The target is a probable Fe(2+)-trafficking protein from a SAR86 cluster bacterium.

Target sequence: MQIILCKKYQEELPSLDAPPLPGEKGMHIFKNYSKKAWEAWIDLQTMLINENHLDLSDKSNRKWLNKQMGFFLDNKDYQRPSGYIPE

Starting nanobody, numbered sequentially along the chain: QVQLQESGGGSVQPGGSLTLSCAASGYTIKYMAVGWFRQAPGKENEGVAAISPLGGITTYADSVKGRFTISRDNAKDTVYLRMNSLKPEDTAIYYCASAQLLVGFKGGPDYWGQGTQVTVSS

The two are predicted to dock like this:
């Protein structure tokens, strides 16, 4: 675990202990986003899947979720589930 | 491809139990969806159980509901499949597989292990 400048929160925060995904995408997240940012995304992703009853075998739903991930990490407009309170 | 590794396979009598384990090298699987799949001789690969990132949601094939339990230990970065009340029909090669998003059993996971044999016979 290292302290990195988290691109989402623009502050120095603890990194993930290892890349959260294989490959270049995983390494990019590992180097640029804090554990806090990634875990917040995982929680939001779970809420989005549940609230919208997403069938993840459908490629369009997976593409939609990947867009929400990008919006979330870049602090752009993303879909928010009912009762979700951003940090 | 990705270095997922299964362990815990073997031979058991009908009604017996086994626990399979799955771990990764080079990345953490705790933020990935993980599934167990099996392929019996002469049959297509089928999904058995899946668990969401961090462990909040589980899914089971109808053929194993009530007998198999998927779980994860995020501190050990390991996913388990506890198999109880095993039947000869459960005989197969069992594969651990991971995906960035929870896919359930459709569409296939992104990364696969090498497989571990489970044999249920008298």
């Amino acid at each position: 675990m290292q302290i990195i400048l988290c691109k989402k929160y623009q502050e120095e925060l603890p990194s993930l202990d290892a890349p959260p995904l294989p490959g270049e995408k995983g390494m990019h997240i590992f180097k640029n986003y804090s554990k806090k940012a990634w875990e917040a995304w995982i929680d939001l992703q779970t809420m989005l899947i549940n609230e919208n009853h997403l069938d993840l075998s459908d490629k369009s739903n997976r593409k939609w979720l990947n867009k929400q991930m990008g919006f979330f990490l870049d602090n752009k407009d993303y879909q928010r589930p009912s009762g979700y309170i951003p940090e | 491809q990705v270095q997922l590794q299964e362990s815990g396979g073997g031979s058991v009598q009908p009604g017996g139990s086994l626990t399979l384990s799955c771990a990764a090298s080079g990345y953490t699987i705790k933020y990935m969806a993980v599934g167990w799949f099996r392929q019996a001789p002469g049959k297509e690969n089928e999904g058995v159980a899946a668990i969401s990132p961090l462990g909040g949601i589980t899914t089971y094939a109808d053929s194993v509901k009530g007998r198999f339990t998927i779980s994860r230990d995020n501190a050990k970065d390991t996913v388990y499949l506890r198999m109880n009340s095993l039947k000869p029909e459960d005989t197969a090669i069992y594969y651990c597989a991971s995906a960035q998003l929870l896919v359930g059993f459709k569409g296939g996971p992104d990364y696969w292990g090498q497989g571990t044999q489970v044999t249920v016979s008298s």

All structures and binding outcomes here come from computer prediction, and none has been measured.

## A33G and L101F

What happens when the binder takes A33G in CDR1 and L101F in CDR3? The pair is predicted to stabilize the complex, and this variant becomes the running best. L101 lies against the target's helical residues Q45, R62 and L65. F101 keeps all three and also reaches L56 and N66, so the broader ring probably fills this site more fully. Position 33 has no lasting target contact in either form, though its share of the gain cannot be separated out.

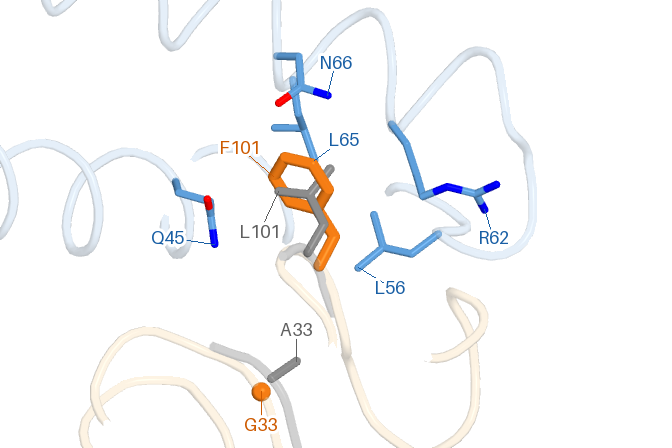
L101F and A33G with target Q45, L56, R62, L65 and N66; in close-ups, old side chains are gray, new ones orange and target residues blue. Throughout, dashed lines are the polar contacts of just the one model drawn; a bond that most other predictions lack is treated as absent in the text.

## Y27S, P53V and I57L

How does the binder respond to Y27S in CDR1, with P53V and I57L in CDR2? Predicted binding is greatly reduced, and the variant is dropped. Y27 covers the target's loop residues P19, L21 and P22, whereas the small serine reaches only P19. Binder M32 also loses target L21. V53 gives up a faint contact with target I42, and position 57 stays out of contact. Losing the ring over this nonpolar loop is a plausible cause.

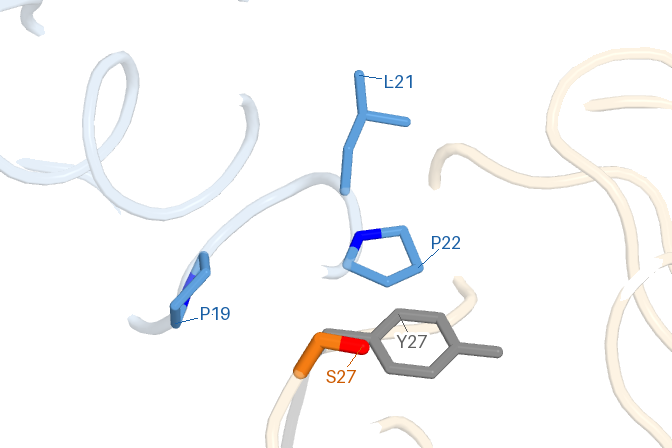
Y27S beside target P19, L21 and P22.

## M32W, L102F and G108Y

What follows from M32W in CDR1, plus L102F and G108Y in CDR3? This variant is expected to be a stronger binder, and all three substitutions join the running best. W32 retains methionine's contacts with target L21 and P22 and adds a hydrogen bond to the P20 backbone. Y108 meets target S57 and R62, where glycine had no lasting contact, while F102 only grazes L56, as leucine did.

Elsewhere, binder F101 gains target I49, but binder Y27 and Y31 lose P19 and P20, respectively, and G107 loses its backbone hydrogen bond to R62. The new contacts apparently outweigh these losses.

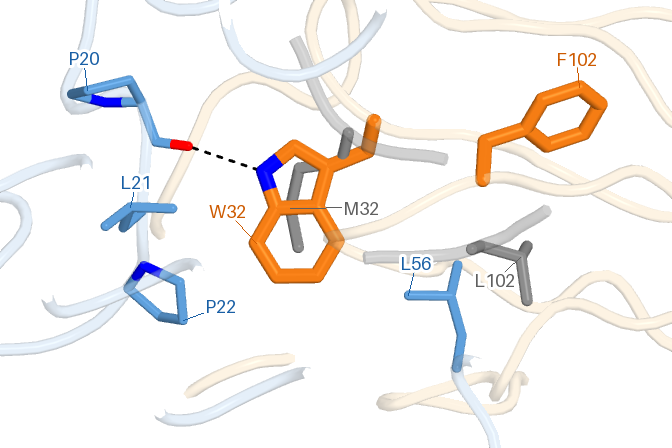
M32W and L102F with target P20, L21, P22 and L56.

## Y111D

What does Y111D do in the binder's CDR3? It is predicted to destabilize the complex, so tyrosine stays. Y111 rests against target P22, and aspartate makes no lasting contact. A salt bridge appears between binder K30 and target D17, but it does not seem to repay the loss of a ring against proline.

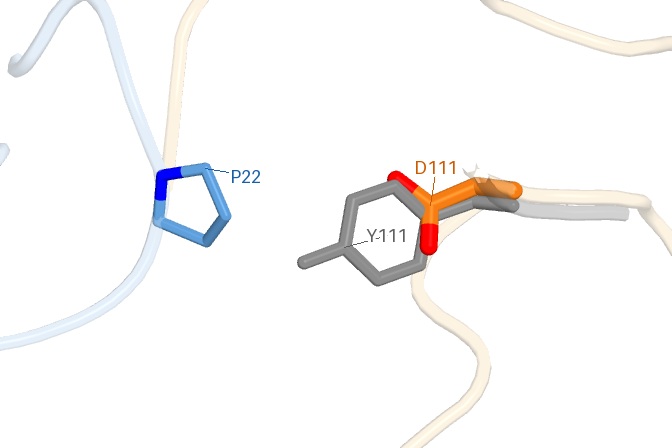
Y111D near target P22.

## K30R and F101L

How does the binder fare with K30R in CDR1 and F101L in CDR3? It is expected to be a much weaker binder and is set aside. Beforehand, K30 only brushes target D17, while F101 contacts Q45, I49, L56, R62, L65 and N66. The variant cannot be placed reliably on the target, so its contacts are unknown. Shrinking F101 is a reasonable suspect, but the starting design also has leucine there, and K30R may contribute.

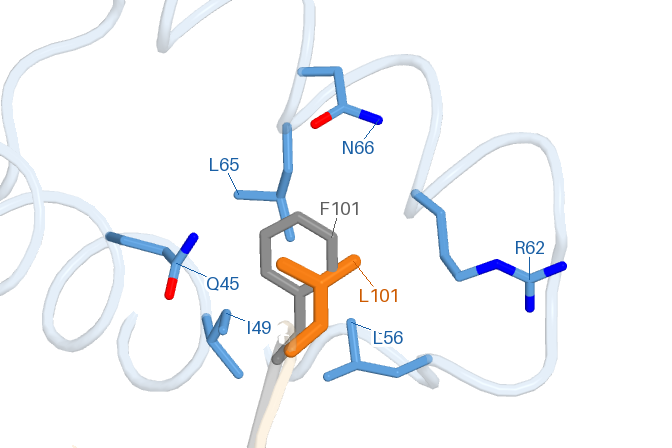
F101L with target Q45, I49, L56, R62, L65 and N66.

## P109F

What is the effect of P109F in the binder's CDR3? Predicted binding is improved, and F109 is carried into the running best. Neither residue makes lasting contact with the target, so contacts do not explain the result. Replacing a rigid proline might change how the loop sits.

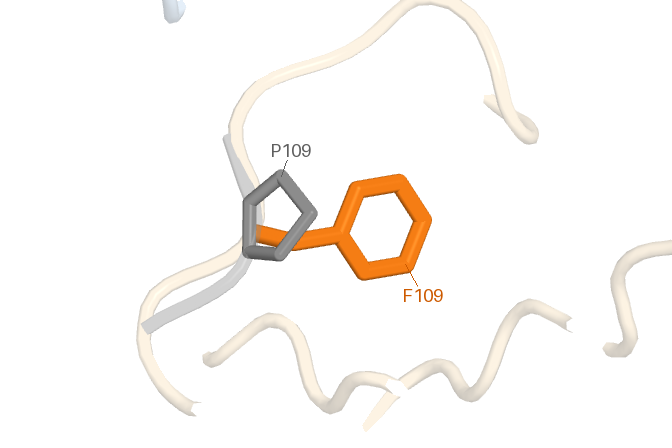
P109F, with no target residue close enough to be drawn.

## Y108E and Y111D

What if the binder's CDR3 takes both Y108E and Y111D? The pair is predicted to destabilize the complex severely and is not kept. Y108 lies against target L56 and R62, while glutamate only skims these and S57. D111 again loses target P22. Binder D110 gains a salt bridge to R62, yet the loss is larger than with Y111D alone in the earlier design. This suggests that a ring serves position 108 better than a negative charge, even beside an arginine.

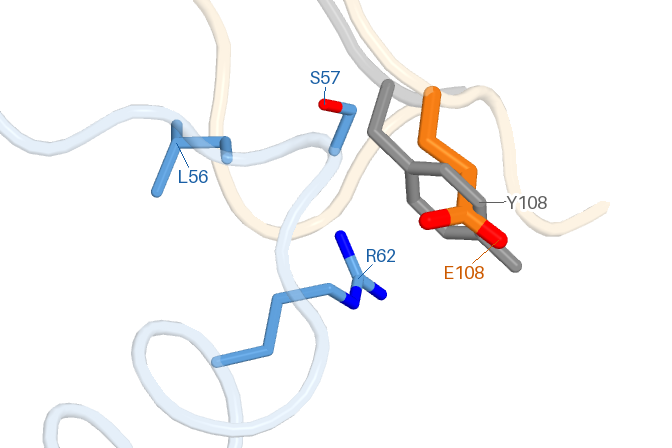
Y108E with target L56, S57 and R62.

## Y31R

What does Y31R in CDR1 mean for the binder? Predicted binding is sharply reduced, and Y31 remains. The tyrosine sits against target L16, W38, E39 and I42 and hydrogen-bonds to E39. Arginine could in principle pair with E39, but the variant has no dependable modelled position on the target. A flexible, charged chain is probably a poor replacement for a ring among these largely nonpolar neighbors.

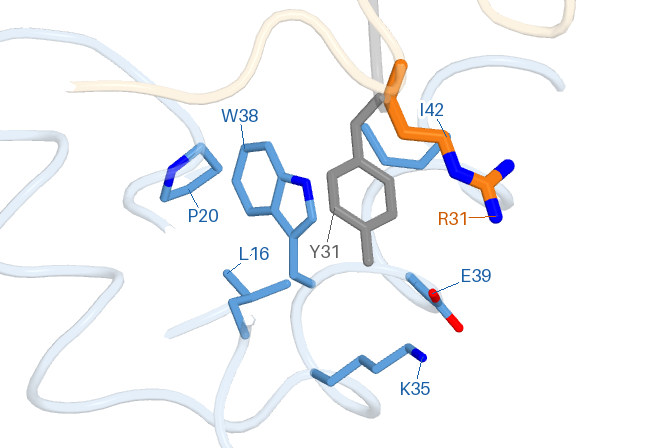
Y31R with target L16, P20, K35, W38, E39 and I42.

## F101T

How does F101T in the binder's CDR3 play out? The variant is expected to be a far weaker binder, leaving the running best as it is. Threonine keeps target Q45, I49 and L56 but loses R62, L65 and N66. Binder Q100 also loses its hydrogen bond to N66. This substitution stands alone, so it shows directly that position 101 matters, probably because a short polar side chain cannot span the site.

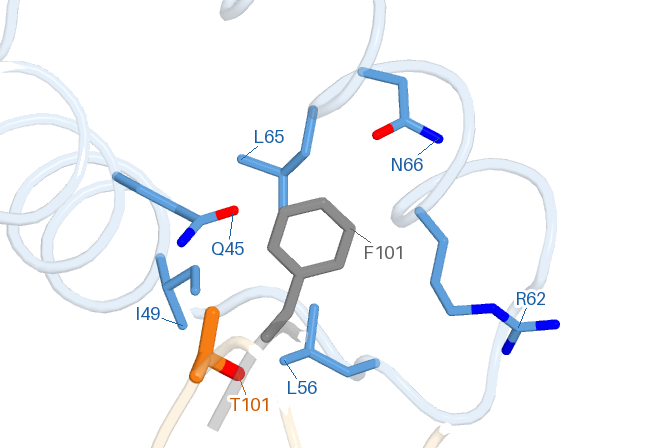
F101T with target Q45, I49, L56, R62, L65 and N66.

## G26S, F101L and F102I

What comes of G26S in the binder's CDR1, with F101L and F102I in CDR3? Together they are predicted to destabilize the complex greatly, and none is retained. Of the phenylalanine's target contacts, L101 keeps only I49. I102 loses light contact with I49 and L56, while S26 skims the target's P19–P22 loop much as glycine did.

Binder V2 and W32 lose target P22, and Q100 loses L21, although binder Q3 picks up P22. Such scattered losses suggest that the whole interface shifts.

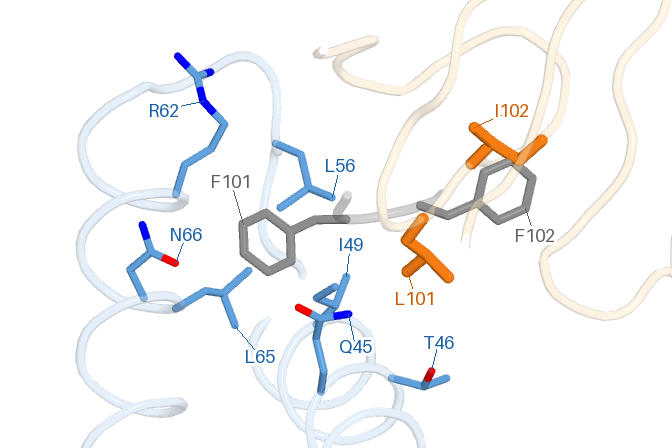
F101L and F102I with target Q45, T46, I49, L56, R62, L65 and N66.

## W32F, Q100Y and Y108M

Where do W32F in CDR1, and Q100Y and Y108M in CDR3, leave the binder? Predicted binding is reduced, so the running best stands. F32 still touches target L21 and P22 but lacks the ring NH to bond with the P20 backbone. M108 loses target L56 and R62.

Y100 keeps target L21, adds W38, I42, Q45 and M69, and trades glutamine's hydrogen bond to N66 for bonds to W41 and Q45. Meanwhile, binder F101 loses Q45 and I49. Extra contacts at one position need not improve the whole, and the effect of Q100Y alone remains unknown.

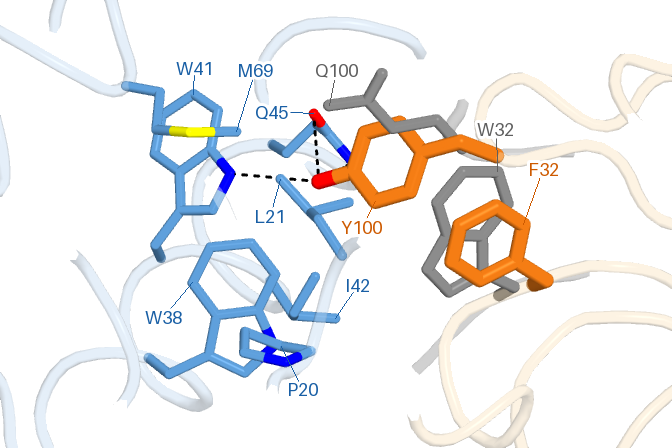
Q100Y and W32F with target P20, L21, W38, W41, I42, Q45 and M69.

## G26N, T28E and Q100F

What results from G26N and T28E in the binder's CDR1, with Q100F in CDR3? A much weaker binder is expected, and the variant is discarded. E28 preserves threonine's contact with target A18 and backbone hydrogen bond to P19, but brings a negative charge against D17. F100 reaches target W38 and M69 while losing L21 and the hydrogen bond to N66. N26 grazes only P22, and binder Y27 loses target P20. Charge repulsion and the missing bond may both contribute.

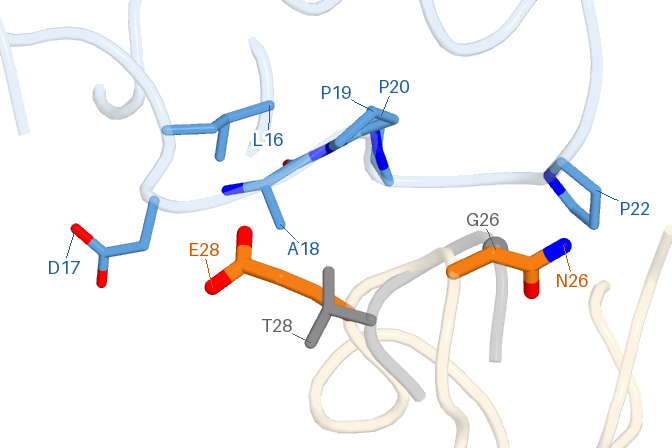
T28E and G26N with target L16, D17, A18, P19, P20 and P22.

## Y111W

What does Y111W change in the binder's CDR3? Predicted binding is essentially unchanged, and Y111 is kept. Tryptophan touches target P22 more lightly than tyrosine does. Compared with the aspartate result, this suggests that either ring will serve, with no reward for extra size.

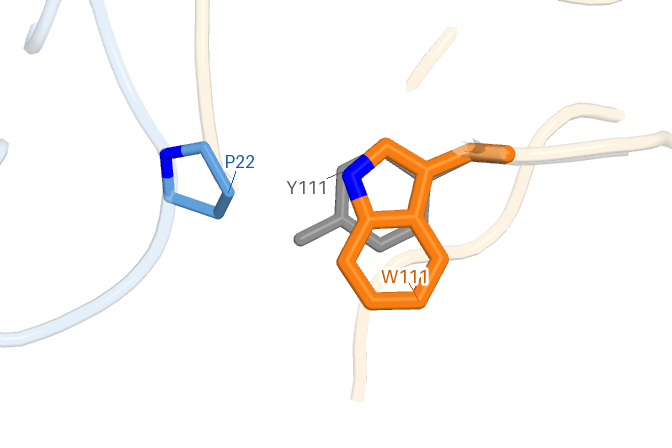
Y111W beside target P22.

## W32S, Q100A and F101I

How do W32S in CDR1, and Q100A and F101I in CDR3, affect the binder? Predicted binding is heavily reduced, and the running best holds. S32 merely brushes target P20, losing the hydrogen bond there along with L21 and P22. A100 skims L21 and Q45 and cannot bond to N66. I101 keeps Q45, L56, R62 and L65 but loses I49 and N66. Binder V103 picks up target I49, while Y31 loses I42. The smaller side chains probably leave both the loop and the helical surface poorly covered.

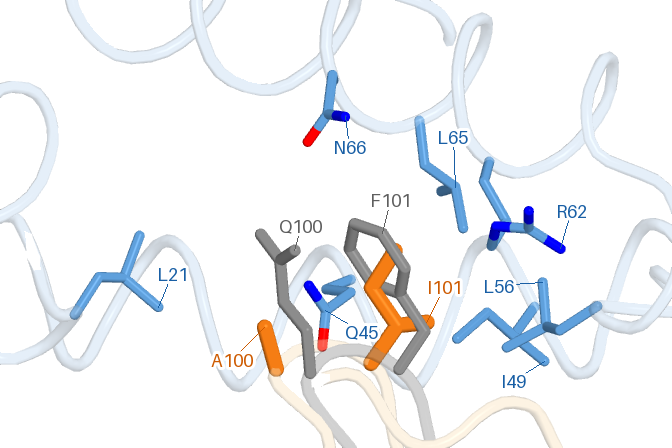
F101I and Q100A with target L21, Q45, I49, L56, R62, L65 and N66.

## T28M

What happens with T28M in the binder's CDR1? It leaves predicted binding about the same, so T28 stays. Methionine extends threonine's contact with target A18 to L16 and D17, without evident benefit. The backbone hydrogen bond to P19 persists and may matter more than the side chain's reach.

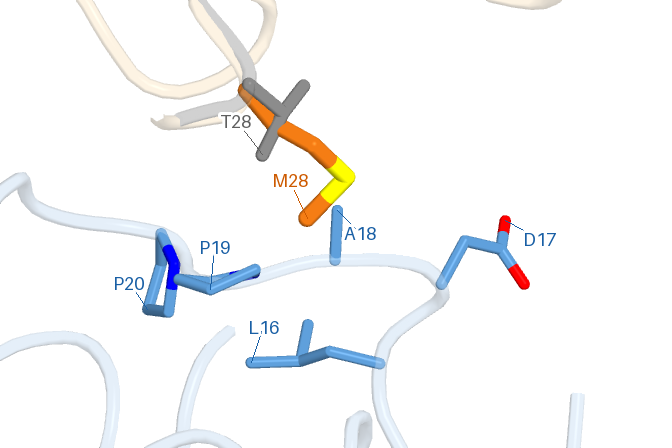
T28M with target L16, D17, A18, P19 and P20.

## Y27D and F102Y

What do Y27D in CDR1 and F102Y in CDR3 do to the binder? They are predicted to destabilize the complex and are not adopted. D27 keeps target P22 but loses P20 and L21, and Y102 exchanges light contact with I49 and L56 for a faint one with Q45. Binder T28 loses its backbone bond to P19, and V2 loses P22. Binder Y31 gains P20 and a hydrogen bond to the D17 backbone, apparently too little to compensate. As with Y27S, a small polar residue seems ill-suited to this loop, though neither substitution is tested alone.

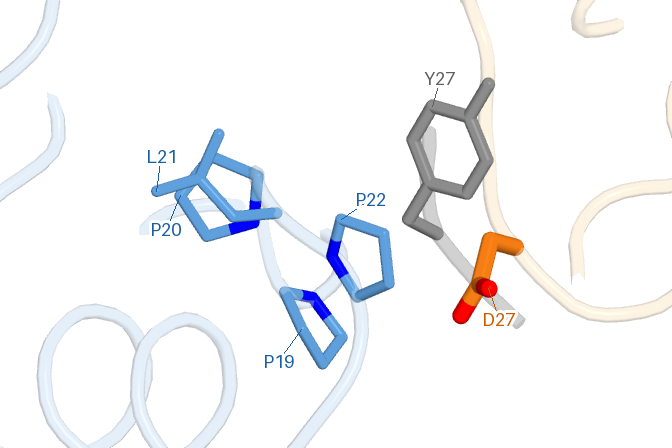
Y27D with target P19, P20, L21 and P22.

## The resulting design

The best design overall carries M32W, A33G, L101F, L102F, G108Y and P109F. It is expected to be a much stronger binder than the starting nanobody, and its interface is predicted with confidence.

Final sequence: QVQLQESGGGSVQPGGSLTLSCAASGYTIKYWGVGWFRQAPGKENEGVAAISPLGGITTYADSVKGRFTISRDNAKDTVYLRMNSLKPEDTAIYYCASAQFFVGFKGYFDYWGQGTQVTVSS

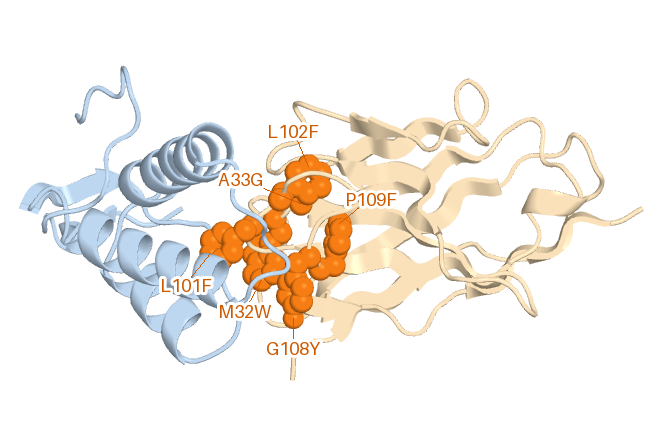
The whole final complex, with the target pale blue, the binder pale orange and side chains that differ from the start as orange spheres.

## What the target wants

The predictions favor aromatic side chains against the target's P19–P22 loop: binder Y27, W32 and a tyrosine or tryptophan at 111. Hydrogen bonds to the loop's backbone come from W32 and from the backbone of position 28, which accepts threonine or methionine. Binder Y31 suits the patch around target W38, E39 and I42.

On the CDR3 side, they favor F101 spanning target Q45, I49, L56, R62, L65 and N66, with Y108 against L56 and R62. Binder Q100 links target L21 and N66, though it is never varied alone. F109 also helps predicted binding, without any lasting target contact.

The predictions disfavor smaller side chains at binder position 101, arginine at 31 and aspartate at 111. Less certainly, they disfavor small polar residues at 27 and 32 and glutamate at 28 or 108. In these variants, a new salt bridge does not make up for a lost aromatic contact.